# A nanobody against a Streptomyces oxidoreductase

A helical leucine was the most distinctive residue of this site on the target, an NAD(P)-dependent oxidoreductase from Streptomyces: in the starting model, two different loops of the binder, a 124-residue nanobody, converged on it. Every structure and binding outcome here came from prediction, and none was measured.

Target sequence, possibly a single domain: MSDTTPEPTTVTVIGLGNLGQVLARTFLDQGHKVTVWNRSPGKADELVARGATLAATPADAIAASDLVVICVLDYTAVRDLLTPAVGTLAGRVVVNVTSGIPDAARELGTWITGHGAAYVDGAVYAIPQTIGSPEAFVLYSGDEDAFGRYRTLLETLGRVEFVGSDAGLAAVYDVALLSGMYGMFAGFFQTVAVGGGGRAAGGGGAPPPPGAGRGG

Starting nanobody: QVQLVESGGGLVQAGDSLRVSCAGSGFFASLLIMGWFRQAPGKEREFVASISRHGITNYADSVRGRFTISRDNAESMMYLQMNSLKPEDTAVYYCAATEFLILGISPPENYEYWGQGTQVTVSS

A model of the two together, with the target as the first chain:
């Protein structure tokens, strides 16, 4: 059996802003089969030249892959693009790396799960040139089995950490990391860590910076 | 792409207040982290304050309690309200931004976009 050409994973990337283009390019460069969609189709030209397929609609894009990575401006945009395509969600895994807040991630996850898809929330910590290297890392929360199924593909973006089954947890880390308030996490994570999810003792977790001010 | 332009600098007396502004063009809403840096003559550019698109703030210890960063995404503006100014606050103030979440908010090299700077001078 030859191991020189591993079986590619099929993945859809929705949203081709700065981060989304880098994510899609990284998946393509790793040999995956990539379908892309963006509200402004002119942003897909380089990716198509690298071998991506440009879908005509969000529904076509979602239908093209079992794994759908969403990277758009905000959660309103996620809702707007998915609403006309909800009939295509059943059986899929949605990984949303759109920047948001914890309650928005929880609400979106409940809505997506209600349409038959598994939901994983992600927060990408990187600068553009570090995506695809160990200097980048991504925090994930939500459906642990769905995350585990695609962990190898998601690791091509950088180091990964699954922080718990509450879909809002990745965004809670955003508050601590940007404000330096690690202490507010201690009670919050105790319930999640006892659950035994992909957690705690791994040592590769998000590093909490020491105390600065906090904002909103 | 994104262009940033500072304004509002000037000459003030120690103890005074001053507000500097950063106007953005292009896709301002895509900027996940914005910040203020400053550079005094002969010194390296140093972090002053940052604000995320969702309002999470951080401040250098030297300005905490005196400076307030804010951001108006609808008007594509970021502000730095500087109260109780001291002569050591004299510097060129730069706005900076990135479309990425970054762990290191203090290193200038983590920011993608920069303004040209506005001079703030505080007389003793």
């Amino acid at each position: 059996m030859s191991d020189t050409t591993p079986e590619p994973t099929t993945v859809t990337v929705i949203g081709l802003g700065n981060l989304g283009q880098v994510l899609a390019r990284t998946f393509l460069d790793q040999g995956h089969k990539v379908t892309v969609w963006n509200r402004s189709p002119g942003k897909a030209d380089e990716l198509v030249a690298r071998g991506a397929t440009l879908a005509a609609t969000p529904a076509d894009a979602i239908a093209a892959s079992d794994l759908v990575v969403i990277c758009v401006l905000d959660y309103t945009a996620v809702r707007d693009l998915l609403t006309p395509a909800v009939g295509t969600l059943a059986g899929r895994v949605v990984v949303n790396v759109t920047s948001g807040i914890p309650d928005a991630a929880r609400e979106l996850g409940t809505w997506i799960t209600g349409h038959g898809a598994a939901y994983v929330d992600g927060a990408v910590y990187a600068i553009p040139q570090t995506i695809g290297s160990p200097e980048a890392f991504v925090l994930y929360s939500g459906d642990e089995d769905a995350f585990g199924r695609y962990r190898t593909l998601l690791e091509t973006l950088g180091r990964v950490e699954f922080v718990g089954s509450d879909a809002g947890l990745a965004a809670v880390y955003d508050v601590a990391l940007l404000s330096g308030m690690y202490g507010m996490f201690a009670g919050f994570f105790q319930t999640v860590a006892v659950g035994g999810g992909g957690r705690a003792a791994g040592g590769g977790g998000a590093p909490p910076p020491p105390g600065a001010g906090r904002g909103g | 792409q994104v262009q940033l332009v500072e304004s509002g600098g000037g000459l003030v007396q120690a103890g005074d207040s001053l507000r500097v502004s950063c106007a953005g063009s292009g896709f301002f809403a895509s900027l996940l982290i914005m910040g203020w840096f400053r550079q005094a003559p002969g010194k390296e550019r140093e972090f002053v304050a940052s604000i995320s698109r969702h309002g999470i703030t951080n401040y250098a210890d030297s300005v905490r309690g005196r400076f307030t960063i804010s951001r108006d995404n609808a008007e594509s503006m970021m502000y730095l309200q500087m109260n109780s100014l001291k002569p050591e606050d004299t510097a060129v103030y730069y706005c900076a931004a990135t479309e990425f979440l970054i762990l290191g908010i203090s290193p200038p090299e983590n920011y993608e976009y920069w303004g040209q700077g506005t001079q703030v001078t505080v007389s003793s």

Numbering runs sequentially along each chain, without an antibody scheme. The leucine was target L178, met by binder I33 from CDR1 and I56 from CDR2. CDR2 also reached the target loops bearing L73 and S99, while CDR3 lay across target N18 and the stretch from Y125 to P128. A script made each candidate from the best design so far, called the reference.

## Candidate 1

F to S at position 27, in CDR1, was predicted to be advantageous and became the reference. Neither side chain consistently reached the target, so direct contacts did not explain the gain. The binder settled differently, perhaps because losing the ring changed how the loop sat.

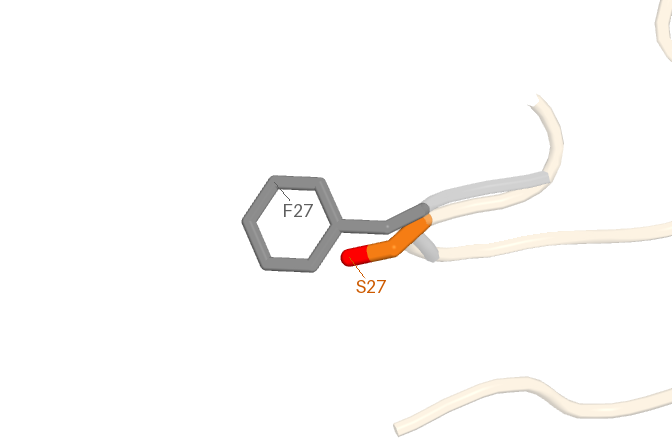
F to S at position 27, the old binder overlaid on the new pose, with the old side chain gray, the new orange, and no target residue (blue in other close-ups) near enough to draw. The close-ups each come from a single predicted structure, whose polar contacts are dashed; the text counts only contacts that most of the models share.

## Candidate 2

N to I at position 110, in CDR3, brought a large predicted loss. Both residues leaned on target I127, but the binder moved and its R53 lost a hydrogen bond to the backbone of target S99. Isoleucine branches close to the main chain, which may have suited the loop poorly.

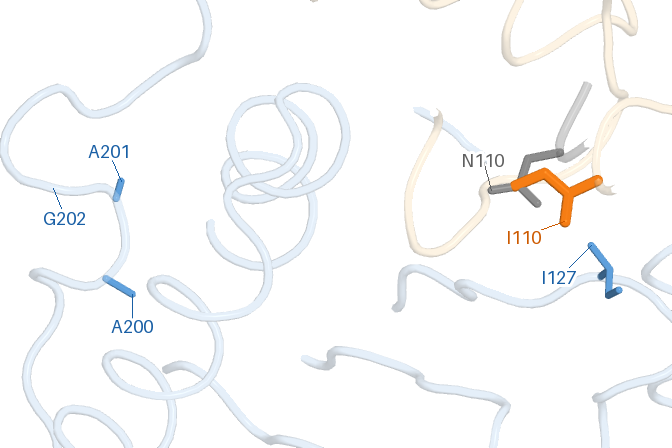
N to I at position 110, with target I127 and A200 to G202.

## Candidate 3

S to N at both position 30 (CDR1) and position 50 (CDR2) was far inferior by the score. Residue 30 still only grazed target L73, and residue 50 lost its faint touch on target L178. The repositioned binder gained contacts with target N18, V124 and Y182, so the contacts offered no clear cause, and neither replacement could be singled out.

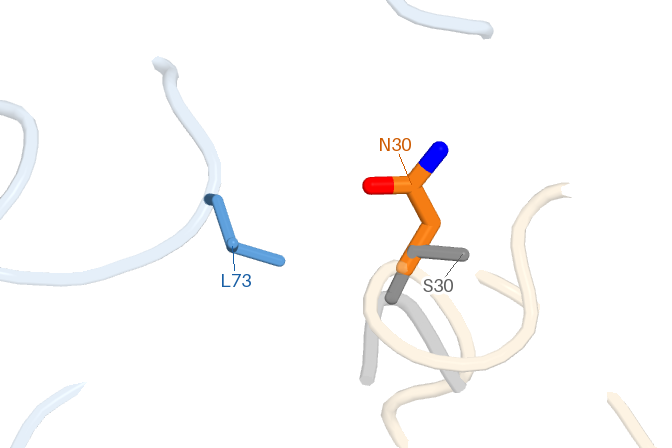
S to N at position 30, beside target L73.

## Candidate 4

L to H at position 103, in CDR3, underperformed in silico. The leucine had rested against target Y125 and L177, whereas histidine turned to target Y182, and binder H54 lost its hydrogen bond to target S99. A polar ring was probably a poorer match for that hydrophobic patch.

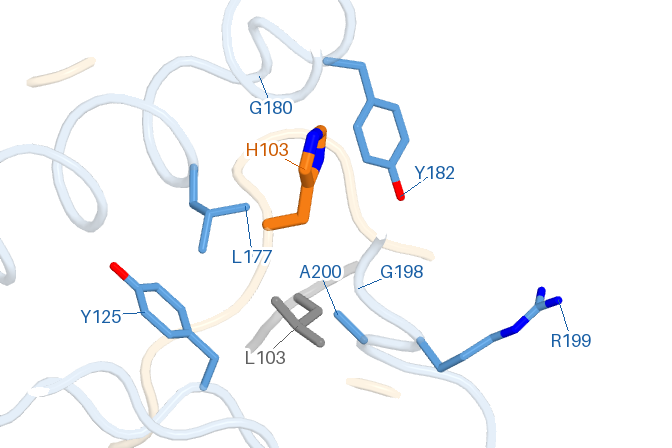
L to H at position 103, with target Y125, L177 and Y182.

## Candidate 5

Y to E at position 111, in CDR3, was predicted to be severely damaging. The tyrosine had no lasting contact with the target, yet the variant could not be placed reliably. The ring may have supported the loop from within the nanobody, something a charged glutamate would do poorly.

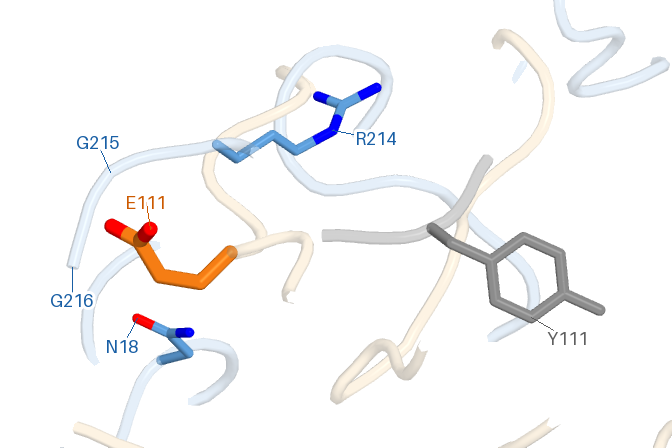
E in place of Y at position 111, overlaid on the reference pose, with target N18 and R214 to G216.

## Candidate 6

With E to H at position 109, in CDR3, the design was expected to be a weaker binder. Neither residue engaged the target steadily. The binder shifted and its L101 met target D174, but these contacts left the loss unexplained.

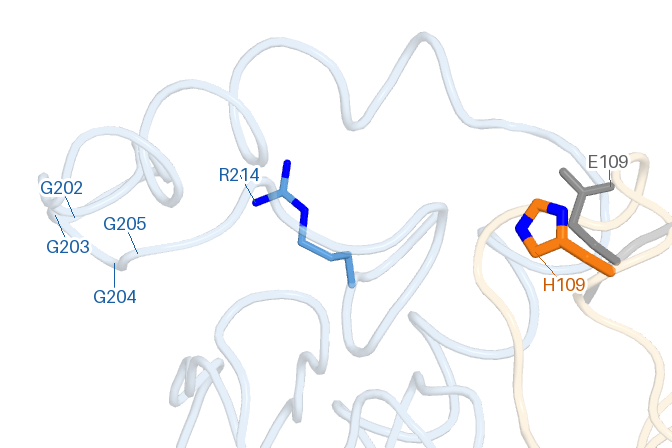
E to H at position 109, with target G202 to G205 and R214.

## Candidate 7

I to Y at position 102, in CDR3, underperformed badly in silico. Both side chains only brushed the surface around target Y125, I127 and L178. Binder L101 gained target L178 and binder G104 formed a backbone hydrogen bond with target L177, but binder I56 left target S179 and binder F100 left target A126. The larger ring seemed to displace its neighbors without finding a good seat itself.

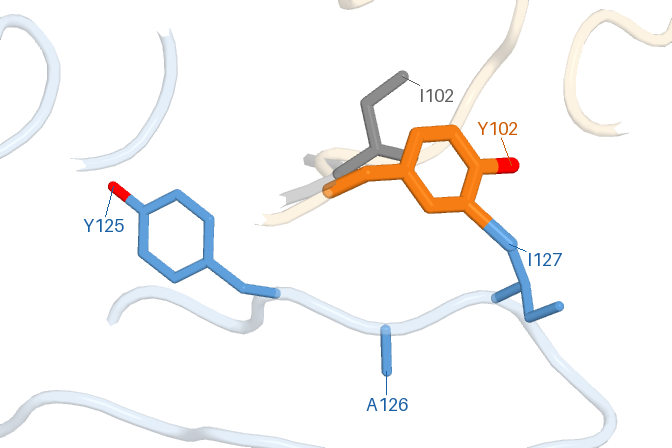
I to Y at position 102, with target Y125, A126 and I127.

## Candidate 8

G to P at position 104, in CDR3, gave a predicted gain and was carried forward. Glycine had held no persistent contact, while proline nestled against target L178 and Y182. Binder L101 picked up target V124 and L178, and the backbone of binder I105 hydrogen-bonded to target Y182.

The new placement cost binder A29 its contact with target L73, and binder R53 its bond to the target S99 backbone. Proline plausibly repaid this by adding nonpolar surface and stiffening the loop.

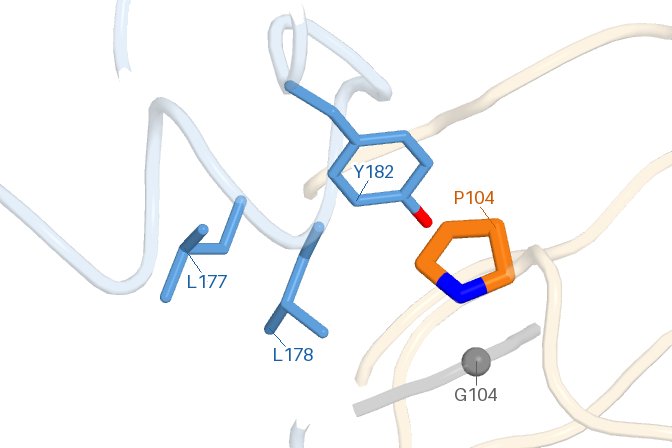
G to P at position 104, the old binder overlaid on the new pose, with target L177, L178 and Y182.

## Candidate 9

S to N at position 52, in CDR2, led to a large predicted loss. Serine had skimmed target L178; asparagine hydrogen-bonded to the side chain and backbone of target D174, and binder R53 regained the target S99 backbone. However, binder I33 and I56 both came off target L178, and binder H54 lost its bond to target S99. The new polar contacts apparently did not make up for the lost hydrophobic cover.

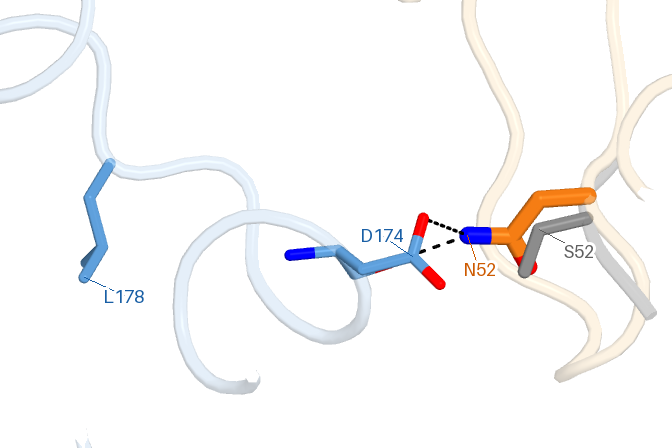
S to N at position 52, with target D174 and L178.

## Candidate 10

A to R at position 29 (CDR1), together with I to H at position 56 (CDR2), was predicted to be highly damaging. No dependable complex emerged. The alanine had hardly reached target L73, but the isoleucine had covered target V175, L178 and S179. That made position 56 the likelier suspect, although the pair could not be separated.

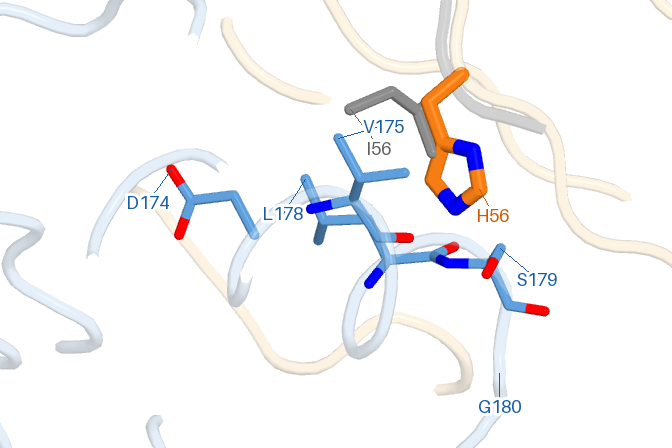
H in place of I at position 56, overlaid on the reference pose, with target D174, V175, L178 and S179.

## Candidate 11

T to H at position 57 (CDR2) with L to K at position 101 (CDR3) was predicted to be tolerated, scoring about level, and the reference stood. Residue 57 stayed at the fringe of target L178 and S179. Lysine kept the leucine's contact with target Y125 and its backbone hydrogen bond to target A126, while trading target V124 and L178 for a salt bridge with target D174. Its long aliphatic stem and charged tip may together have balanced what was lost.

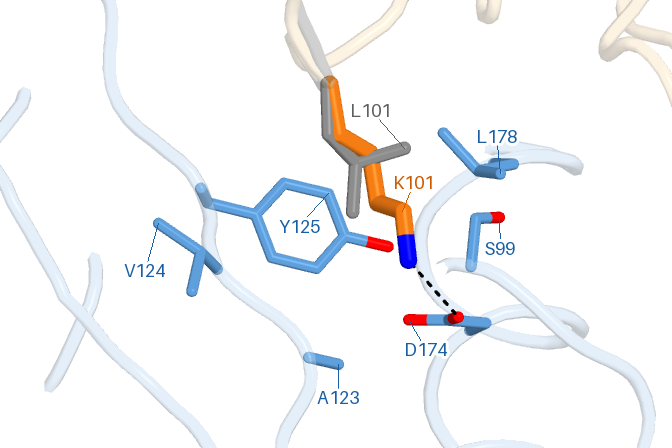
L to K at position 101, with target V124, Y125, D174 and L178.

## Candidate 12

F to I at position 100 and S to E at position 106, both in CDR3, produced what was expected to be a much weaker binder. The model found no convincing placement. The phenylalanine had spanned target N18, L19 and A126 to P128, a breadth isoleucine would struggle to match. The serine had been clear of the target, but its replacement could also have contributed.

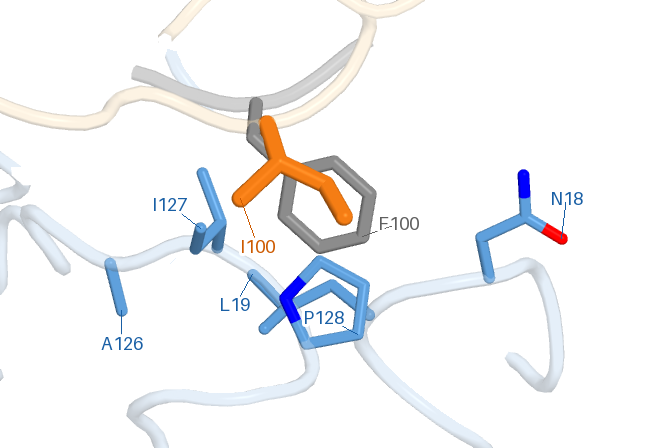
I in place of F at position 100, overlaid on the reference pose, with target N18, L19 and A126 to P128.

## Candidate 13

H to S at position 54, in CDR2, was far inferior by the score. Histidine had hydrogen-bonded to target S99 and lain against target G100 and I101; serine, presumably too short, did neither. The effect spread, as binder I33 and L101 lost target L178 and binder N58 lost target S179.

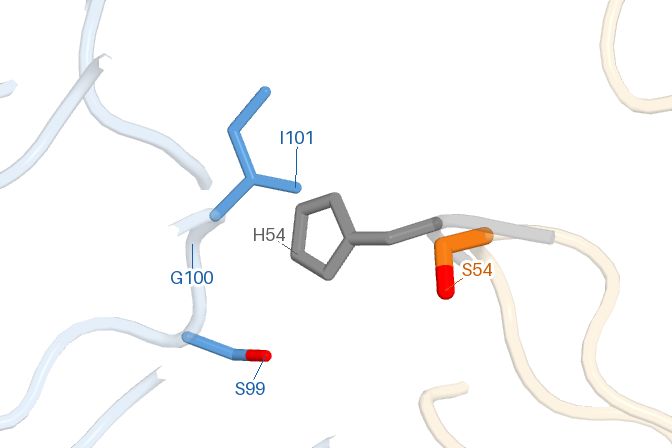
H to S at position 54, with target S99, G100 and I101.

## Candidate 14

S to Y at position 106, in CDR3, also gave a large predicted loss. Where serine had made no regular contact, tyrosine merely brushed target Y182. Binder L103 gained target F137, but binder P104 slid off target L178 and Y182, and binder L101 left L178 too. Both larger residues tried here accompanied heavy losses, suggesting that the loop needed a small one.

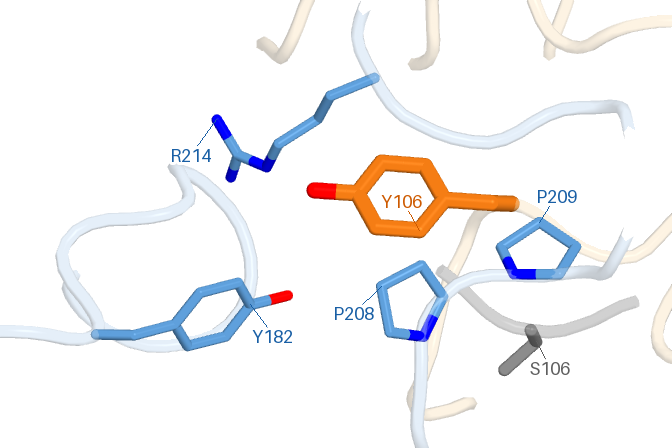
S to Y at position 106, the old binder overlaid on the new pose, with target Y182, P208, P209 and R214.

## Candidate 15

N to Y at position 110 with E to Q at position 112, both in CDR3, outperformed the reference in silico and succeeded it. Tyrosine kept the contact with target I127, and glutamine lightly touched target N18, which the glutamate had by then left. Binder L103 gained target F137, while the binder gave up the bonds from its H54 to target S99 and its I105 to target Y182, and the contact from its L101 to target L178.

A flat ring may have suited target I127 better than the branched isoleucine of candidate 2, but neither replacement was tested alone.

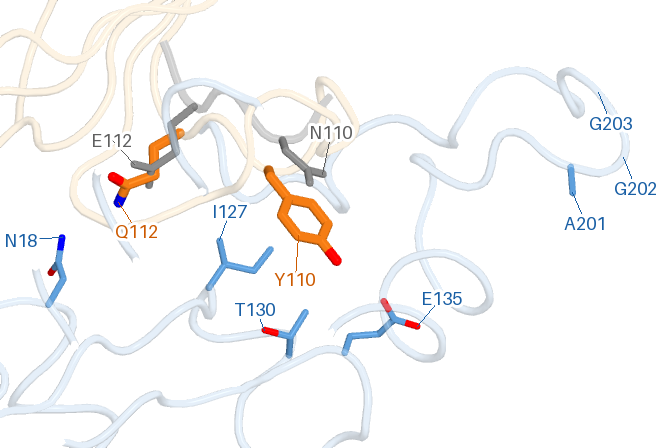
N to Y at position 110 and E to Q at position 112, with target N18, I127, T130 and E135.

## Candidate 16

I to G at position 56, in CDR2, was predicted to be severely damaging. Removing the side chain erased its contacts with target V175, L178 and S179, and a restored bond from binder H54 to target S99 did not compensate. This lone replacement argued that nonpolar bulk against the helix mattered.

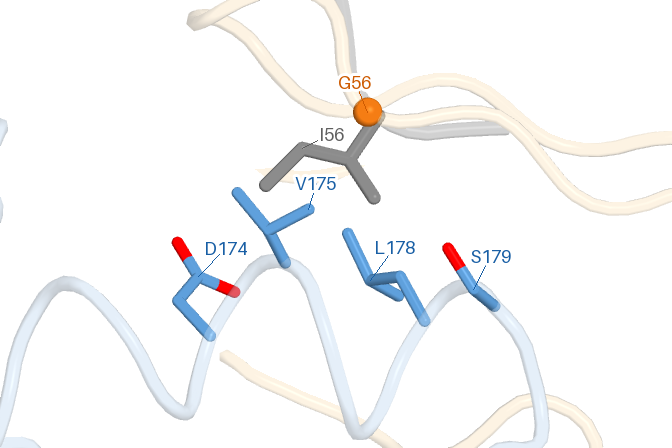
I to G at position 56, with target D174, V175, L178 and S179.

## Candidate 17

L to T at position 101 and P to L at position 104, both in CDR3, underperformed by a wide margin in silico. The binder's position became uncertain. In the reference, L101 had contacted target A123 and Y125, and P104 target L178 and Y182. Shortening the first or freeing the backbone at the second could each have been responsible.

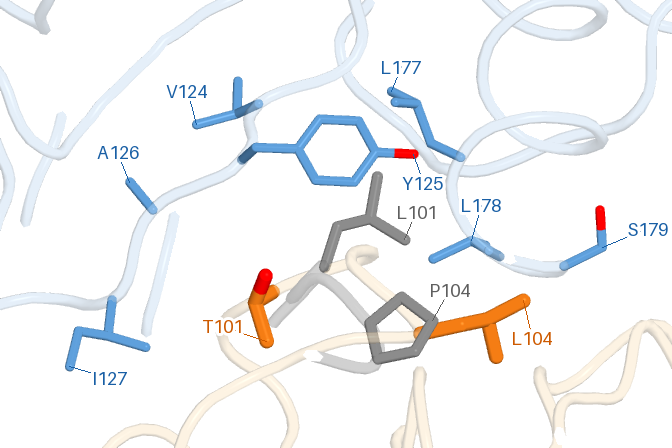
L to T at position 101 and P to L at position 104, overlaid on the reference pose, with target V124 to I127 and L177 to S179.

## Candidate 18

S to I at position 52 with I to H at position 56, both in CDR2, was inferior by the score. Both new side chains moved from the L178 region of the target to its Y173, and histidine hydrogen-bonded to target D174. CDR3 also gained target Y173 and G180, but binder I33 and P104 lost target L178, and binder N58 lost target S179. As in candidate 9, bonding to D174 from CDR2 seemed a poor exchange for covering L178.

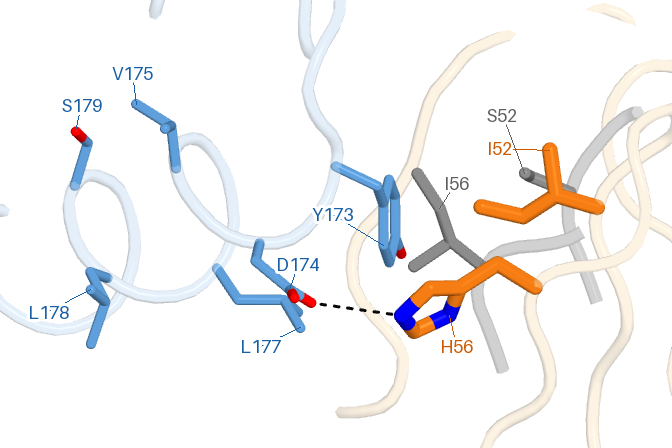
S to I at position 52 and I to H at position 56, with target Y173, D174, V175 and L178.

## The final design

Candidate 15 was the best overall, with a confidently modelled interface and a large predicted gain over the start. It carried F to S at position 27, G to P at position 104, N to Y at position 110 and E to Q at position 112.

Final nanobody: QVQLVESGGGLVQAGDSLRVSCAGSGSFASLLIMGWFRQAPGKEREFVASISRHGITNYADSVRGRFTISRDNAESMMYLQMNSLKPEDTAVYYCAATEFLILPISPPEYYQYWGQGTQVTVSS

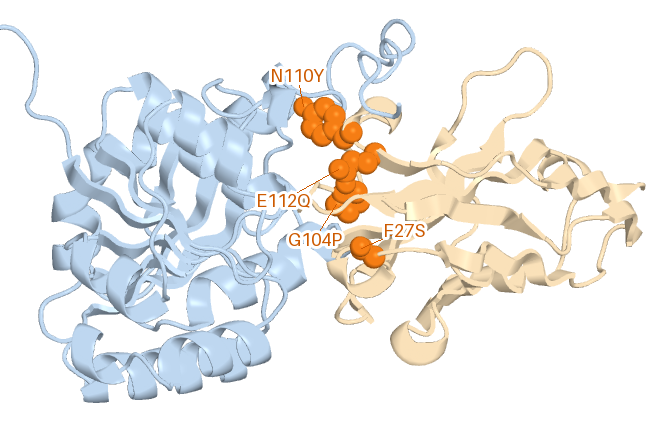
The final complex, target pale blue and binder pale orange, with side chains that differ from the start as orange spheres.

## What the target wants

The predictions favored nonpolar cover for target L178, supplied by binder I33, an aliphatic residue at position 56, and a proline at position 104 that also met target Y182. They favored leucine at position 103 against target Y125, F137 and L177, and histidine at position 54 against target G100 and I101, even when its hydrogen bond lapsed.

On the evidence of paired replacements, they also favored aromatic rings at binder positions 100 and 110 around target I127, and a long side chain at position 101, either leucine or a lysine reaching target D174.

Away from close contacts, the predictions preferred serine at binder position 27, with I102, E109 and Y111 left alone. They disfavored enlarging binder S52 or S106, stripping the side chains at positions 54 or 56, and gaining hydrogen bonds at the expense of the packing around target L178.